# A minibinder against a putative pterin-4-alpha-carbinolamine dehydratase

We start with a 64-residue minibinder that lays its first strand alongside a strand of the target, a putative pterin-4-alpha-carbinolamine dehydratase from Gammaproteobacteria. Every structure and outcome here is computed, and none is measured.

Target: MAKQLIQQTCEACSAGAPTLSEQELADALTQLPEWRVVKTGSISLLEKAFSFSNFIEAVHFANAVAKIAEEVNHHPTLVVEWGRVKVQWWTHKIGGIHRNDAIMAAKTDRLFSN

Starting design: GVELIIRWDEEGVAIIIFIYRVPGREPTPEDIEEAKRLFEEMKKYLEEEYKGAPKLRIELVIEN

Predicted complex (target, then binder):
């Protein structure tokens, strides 16, 4: 990728949009430390767990992720438990991983670092 | 323990599932009252946090 994911902007995703190719996904993952591709049934998604000191700090992070998701109208699944948030990005419309998911994964990492 | 699952449906409705777990045993009436109290506190907080959302559903689940 010539342009870093964190610098990119989500775009509208049509129902016919392709998932990322294996090469595109591999390239994206070079910028997404500790994110994994997980397959659940027929769906592939990007997943990472983030650690915190307690439950309320985990809730605060989940809400921050929800806020950036709402700003671009592209939403993850968030699983919040004591000291941990698991974030899952995928695109329902195509049942898999779109470039938007990789972009949002990078922006999720930025929230954790800040 | 407590777990929250936050997801959105295809229409953009935020769905929050508050799960209260009592590992290894059946919930007692006291467990159920605690779960309800914590749920109501969390629900009020989440309703304020998500008040700009077009629709929000918050549900309580009690599991062992």
């Amino acid at each position: 990728m010539a342009k870093q994911l964190i610098q990119q902007t989500c775009e509208a995703c049509s129902a016919g949009a392709p998932t990322l190719s294996e090469q595109e996904l591999a390239d994206a993952l070079t910028q997404l430390p500790e994110w994994r591709v997980v397959k659940t049934g027929s769906i592939s998604l990007l997943e990472k767990a983030f650690s915190f000191s307690n439950f309320i700090e985990a809730v605060h992070f989940a809400n921050a992720v929800a806020k950036i998701a709402e700003e671009v109208n592209h939403h993850p699944t968030l699983v919040v438990e004591w000291g941990r948030v698991k974030v899952q990005w995928w695109t329902h419309k195509i049942g898999g991983i779109h470039r938007n998911d990789a972009i949002m994964a990078a922006k999720t990492d930025r929230l954790f670092s800040n | 323990g407590v777990e929250l699952i936050i997801r959105w449906d295809e229409e953009g409705v935020a769905i929050i599932i508050f799960i209260y777990r009592v590992p290894g045993r059946e919930p007692t009436p006291e467990d159920i009252e605690e779960a309800k109290r914590l749920f109501e506190e969390m629900k009020k907080y989440l309703e304020e946090e998500y008040k700009g959302a077009p629709k929000l559903r918050i549900e309580l689940v009690i599991e062992n």

The binder's Leu4 and Ile6 make backbone hydrogen bonds and side-chain contacts with target Val80 and Leu78, respectively. Its Val2, Leu4 and Met42 gather around target Phe55, while its helix brings Tyr45, Glu49 and Tyr50 to target Asn63. We compare each mutant with the parent, the best design so far.

## 1. Positions 4 and 6

With valine in place of Leu4 and methionine in place of Ile6, the modelled interface deteriorates sharply. The parent's residues pair with the target strand and cover its Phe55, Val80 and Leu78, whereas the mutant finds no reliable placement. Shape may matter as much as hydrophobicity here, though we cannot separate the two substitutions.

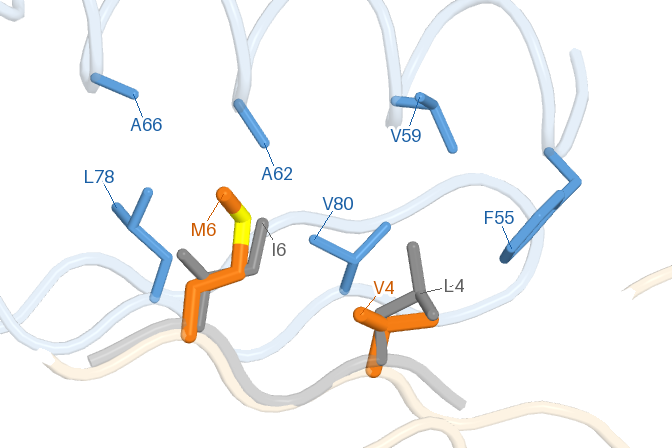
Binder substitutions Leu4 to valine and Ile6 to methionine near target Phe55, Leu78 and Val80, with old side chains gray, new ones orange and target residues blue. In every panel, a dashed line is a polar contact in that particular model; the text counts only contacts that most of the models share.

## 2. Position 50

Arginine in place of Tyr50 is expected to reduce affinity. The tyrosine hydrogen-bonds to target Asn63 and rests against Ala66; arginine instead forms a salt bridge with target Glu70. Binder Trp8 and Met42 gain contacts, but Tyr45 loses its bond to Asn63 and Leu4 leaves target Phe55. The gains apparently fail to cover those losses.

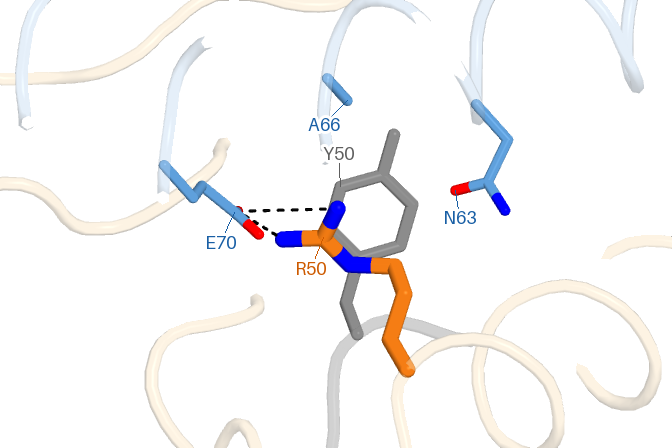
Binder Tyr50 changed to arginine, beside target Asn63, Ala66 and Glu70.

## 3. Position 8

Arginine in place of Trp8 is predicted to destabilize the complex severely. In the parent, this strand residue spreads its rings over target Ala66, His75, Pro76 and Leu78. The mutant has no trustworthy binding mode, which suggests that a charged, flexible chain cannot replace that broad surface.

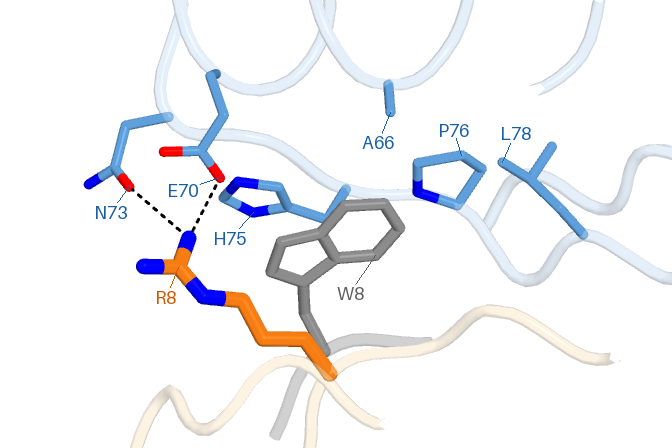
Binder Trp8 changed to arginine, with target Ala66, Glu70, His75, Pro76 and Leu78.

## 4. Position 10

The mutant with proline in place of Glu10 is far inferior by the score. The glutamate sits in a loop against target His92, and with proline the docking becomes uncertain. One lost contact hardly explains this; proline's rigid backbone may distort the loop.

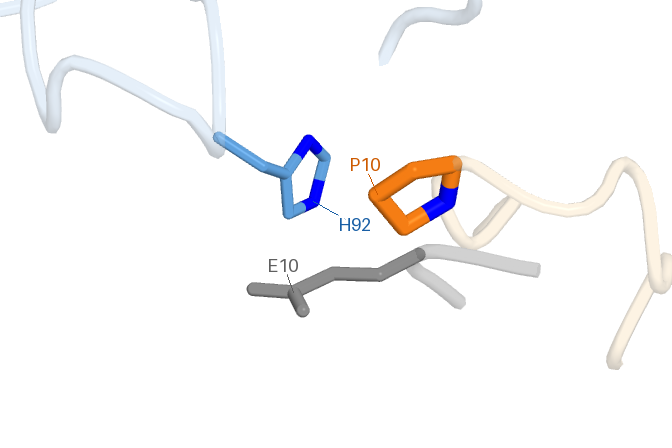
Binder Glu10 changed to proline, near target His92.

## 5. Position 45

Lysine in place of Tyr45 is expected to reduce affinity greatly. The helix tyrosine hydrogen-bonds to target Asn63, while the mutant yields no dependable arrangement. Lysine can donate hydrogen bonds too, so the site may need a polar group held on a rigid ring.

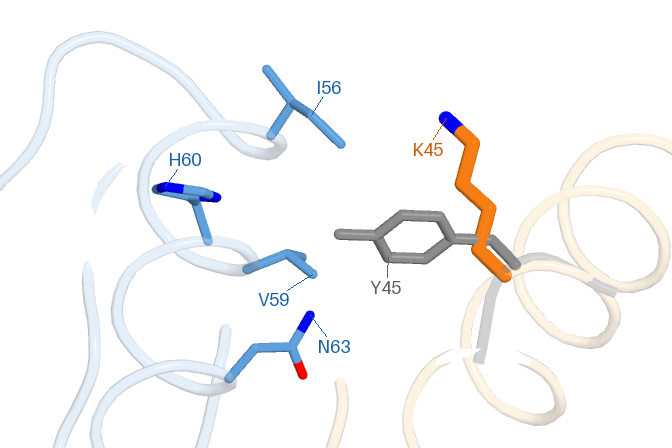
Binder Tyr45 changed to lysine, facing target Ile56, Val59, His60 and Asn63.

## 6. Positions 4 and 6

Put arginine in place of Leu4 and valine in place of Ile6, and the modelled interface deteriorates badly. The parent's strand pairing gives way to an uncertain placement. A charge between target Phe55 and Val80 is plausibly costly, as is a shorter side chain at target Leu78, but either or both could be responsible.

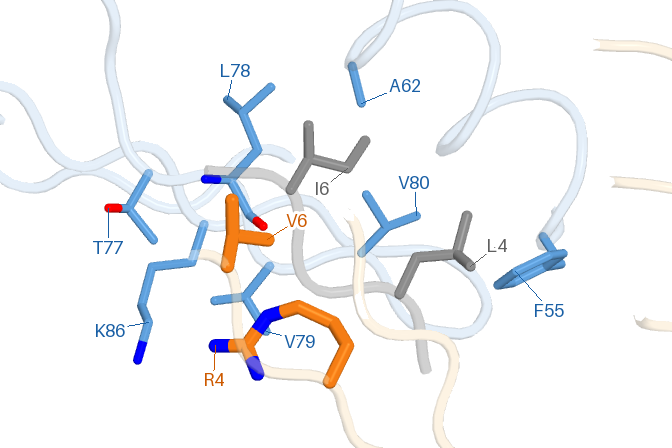
Binder Leu4 changed to arginine and Ile6 to valine, laid onto the parent's pose near target Phe55, Leu78 and Val80.

## 7. Position 3

Arginine in place of Glu3 is expected to enhance affinity. Both residues touch target Val79, but arginine adds a salt bridge with target Glu81. Removing a negative charge beside that glutamate may help as much as the bridge itself. This mutant becomes the parent.

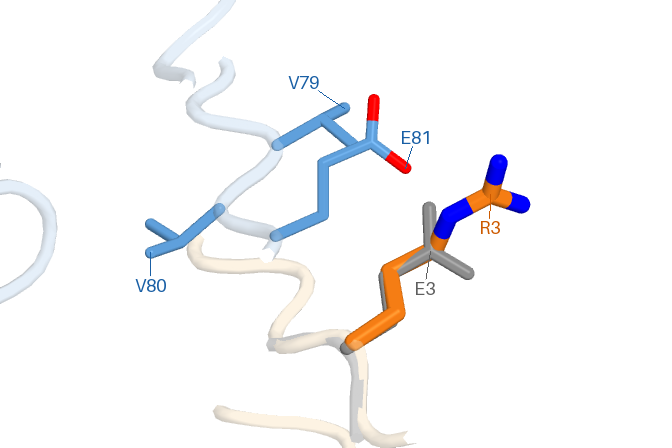
Binder Glu3 changed to arginine, alongside target Val79, Val80 and Glu81.

## 8. Position 45

Phenylalanine in place of Tyr45 is inferior by the score. Without the hydroxyl, the hydrogen bond to target Asn63 goes, and the ring only grazes that residue and Val59. Binder Arg3 settles against target Glu81, but a ring alone seems insufficient at position 45.

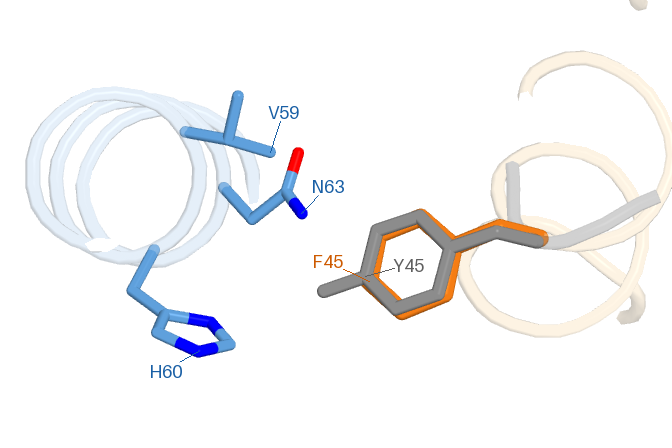
Binder Tyr45 changed to phenylalanine, facing target Val59, His60 and Asn63.

## 9. Positions 50 and 61

Leucine in place of Tyr50, together with isoleucine in place of Val61, is predicted to destabilize the complex greatly, and no convincing pose remains. In the parent, Tyr50 engages target Asn63 and Ala66, while Val61, on the third strand, makes no lasting target contact. Suspicion falls on position 50, though this pair cannot settle it.

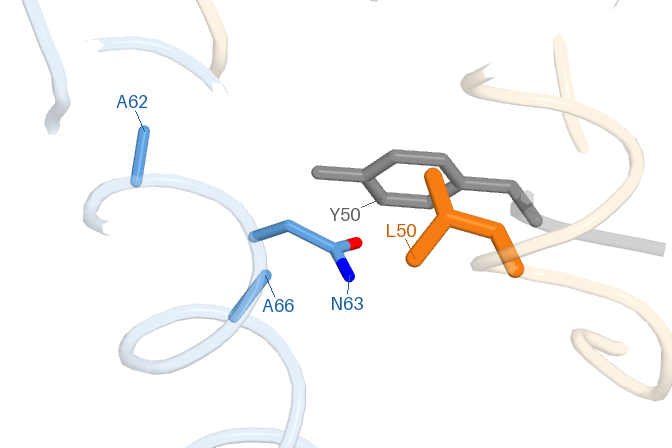
Binder Tyr50 changed to leucine, beside target Ala62, Asn63 and Ala66.

## 10. Positions 4 and 5

Valine in place of Leu4 and leucine in place of Ile5 give a mutant far inferior by the score. Valine keeps the backbone bond to target Val80 and still reaches Phe55, but loses side-chain contact with Val80. Position 5 only brushes the target strand, before and after. Binder Arg3 and Tyr45 gain contacts with target Glu81 and Val59, respectively. Valine may be too short, although it is never tested alone.

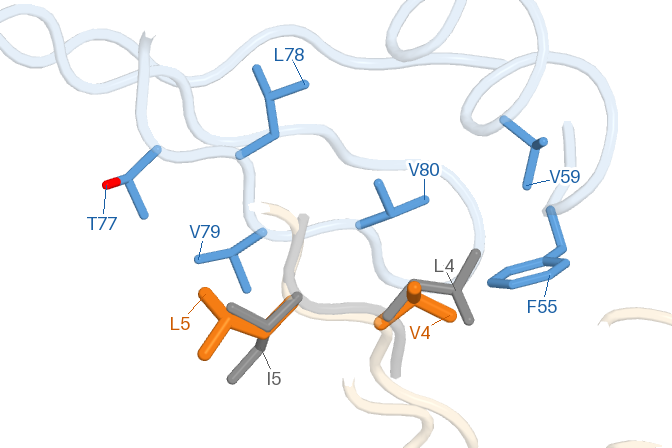
Binder Leu4 changed to valine and Ile5 to leucine, near target Phe55 and the strand from Thr77 to Val80.

## 11. Position 3

Methionine in place of Arg3 leaves predicted affinity about the same. The salt bridge disappears, yet methionine lies against both target Val79 and Glu81. A long side chain without negative charge may be all this site needs. The parent keeps arginine.

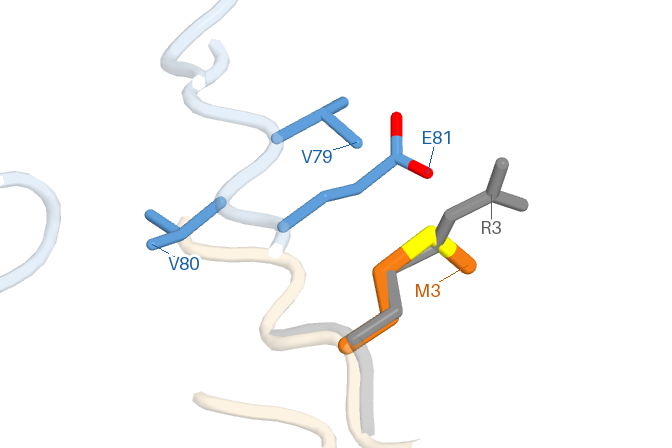
Binder Arg3 changed to methionine, alongside target Val79, Val80 and Glu81.

## 12. Position 39

With tyrosine in place of Phe39, the modelled interface is essentially unchanged. Neither ring makes sustained contact with the target from this helix position, so the added hydroxyl presumably has little to offer. Phenylalanine stays.

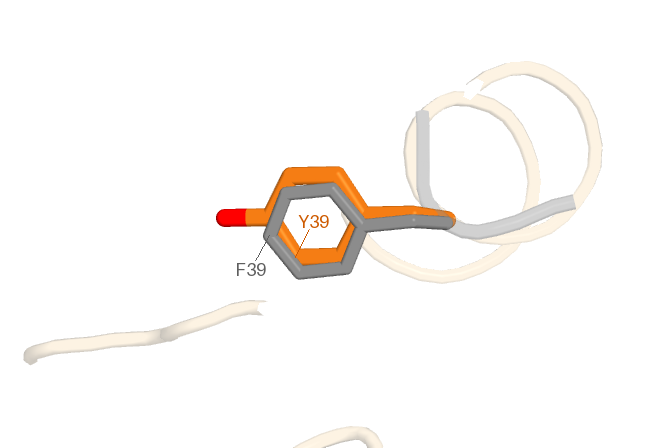
Binder Phe39 changed to tyrosine, with no target residue close enough to draw.

## 13. Position 50

Leucine in place of Tyr50, now alone, is expected to reduce affinity drastically, again without a reliable pose. So this substitution suffices for the kind of loss seen in mutant 9. Leucine cannot hydrogen-bond to target Asn63, and arginine does not do so either; tyrosine seems suited because it makes that bond while covering target Ala66.

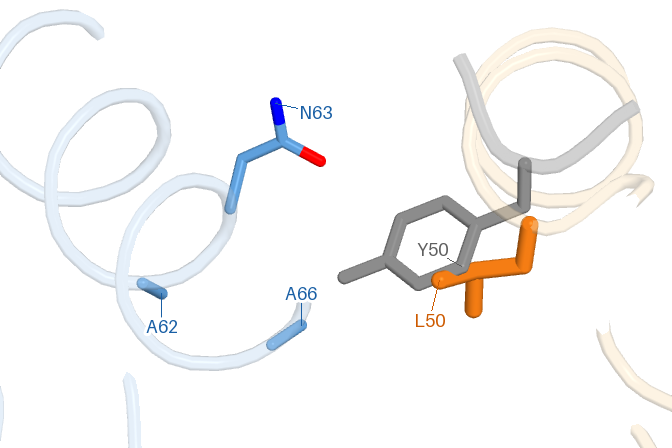
Binder Tyr50 changed to leucine, with target Ala62, Asn63 and Ala66.

## 14. Position 46

Isoleucine in place of Leu46 is predicted to destabilize the complex markedly. Leucine only skims target Asn63, and isoleucine has no persistent target contact. Binder Arg3 gains contact with target Glu81, but neighboring the substitution, Tyr45 loses its bond to Asn63. Perhaps branching so near the backbone shifts the binder's helix.

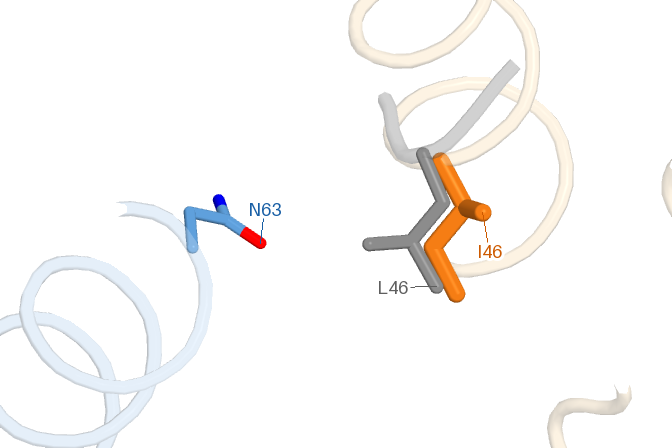
Binder Leu46 changed to isoleucine, near target Asn63.

## 15. Position 45

The modelled interface deteriorates with isoleucine in place of Tyr45. The bond to target Asn63 is lost and isoleucine stays out of regular contact, although binder Arg3 again leans on target Glu81. All three replacements at position 45 point to the value of a hydroxyl held out on a ring.

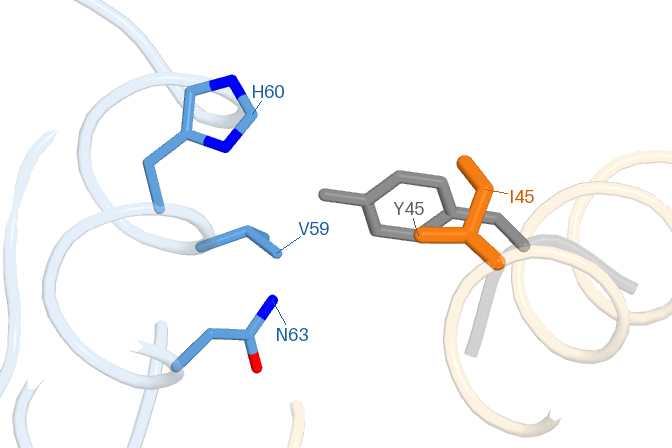
Binder Tyr45 changed to isoleucine, facing target Val59, His60 and Asn63.

## 16. Positions 3 and 53

Methionine in place of Arg3, with isoleucine in place of Ala53, is predicted to stabilize the complex. Methionine again trades the salt bridge for contact with target Val79 and Glu81. In a binder loop, isoleucine reaches target Glu70, which alanine does not, while binder Trp8 loses contact with target Leu78. Since methionine alone makes little difference, the gain probably comes from Ile53, perhaps by covering the glutamate's nonpolar stem. Both substitutions are kept.

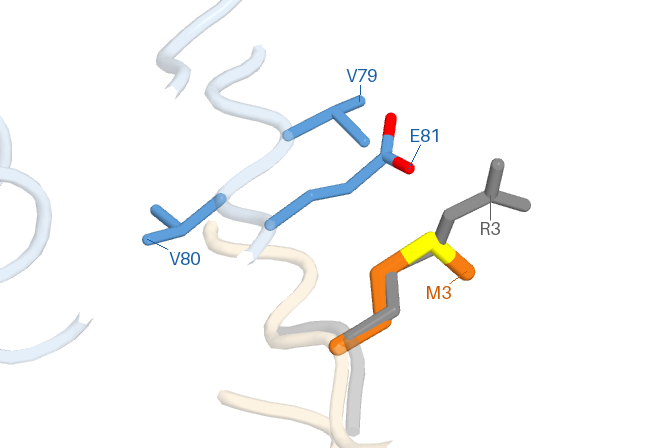
Binder Arg3 changed to methionine, with target Val79, Val80 and Glu81.

## What this target wants

Mutant 16 is the best design overall, far superior by the score to the start. It differs only by Met3 and Ile53, and its interface is predicted with confidence.

Final design: GVMLIIRWDEEGVAIIIFIYRVPGREPTPEDIEEAKRLFEEMKKYLEEEYKGIPKLRIELVIEN

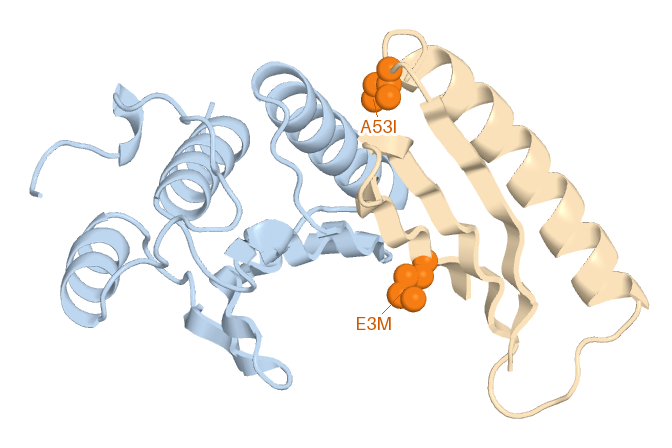
The final complex, with the target pale blue, the binder pale orange and side chains that differ from the start as orange spheres.

The predictions favor a binder strand paired with target Leu78 and Val80, retaining Leu4 and Ile6, with nonpolar Val2 and Met42 helping to cover target Phe55. Position 8 favors broad, aromatic tryptophan, which in the final model covers target Ala66, His75 and Pro76 and hydrogen-bonds to Glu70. Binder positions 45 and 50 favor tyrosines bonded to target Asn63, with Tyr45 also reaching His60 and Leu46 retained beside it.

At the edges, the models prefer arginine or methionine to glutamate at binder position 3, and probably a larger hydrophobic residue at 53. They argue against arginine at 8, proline at 10, isoleucine at 46, and giving up either tyrosine, even for a new salt bridge.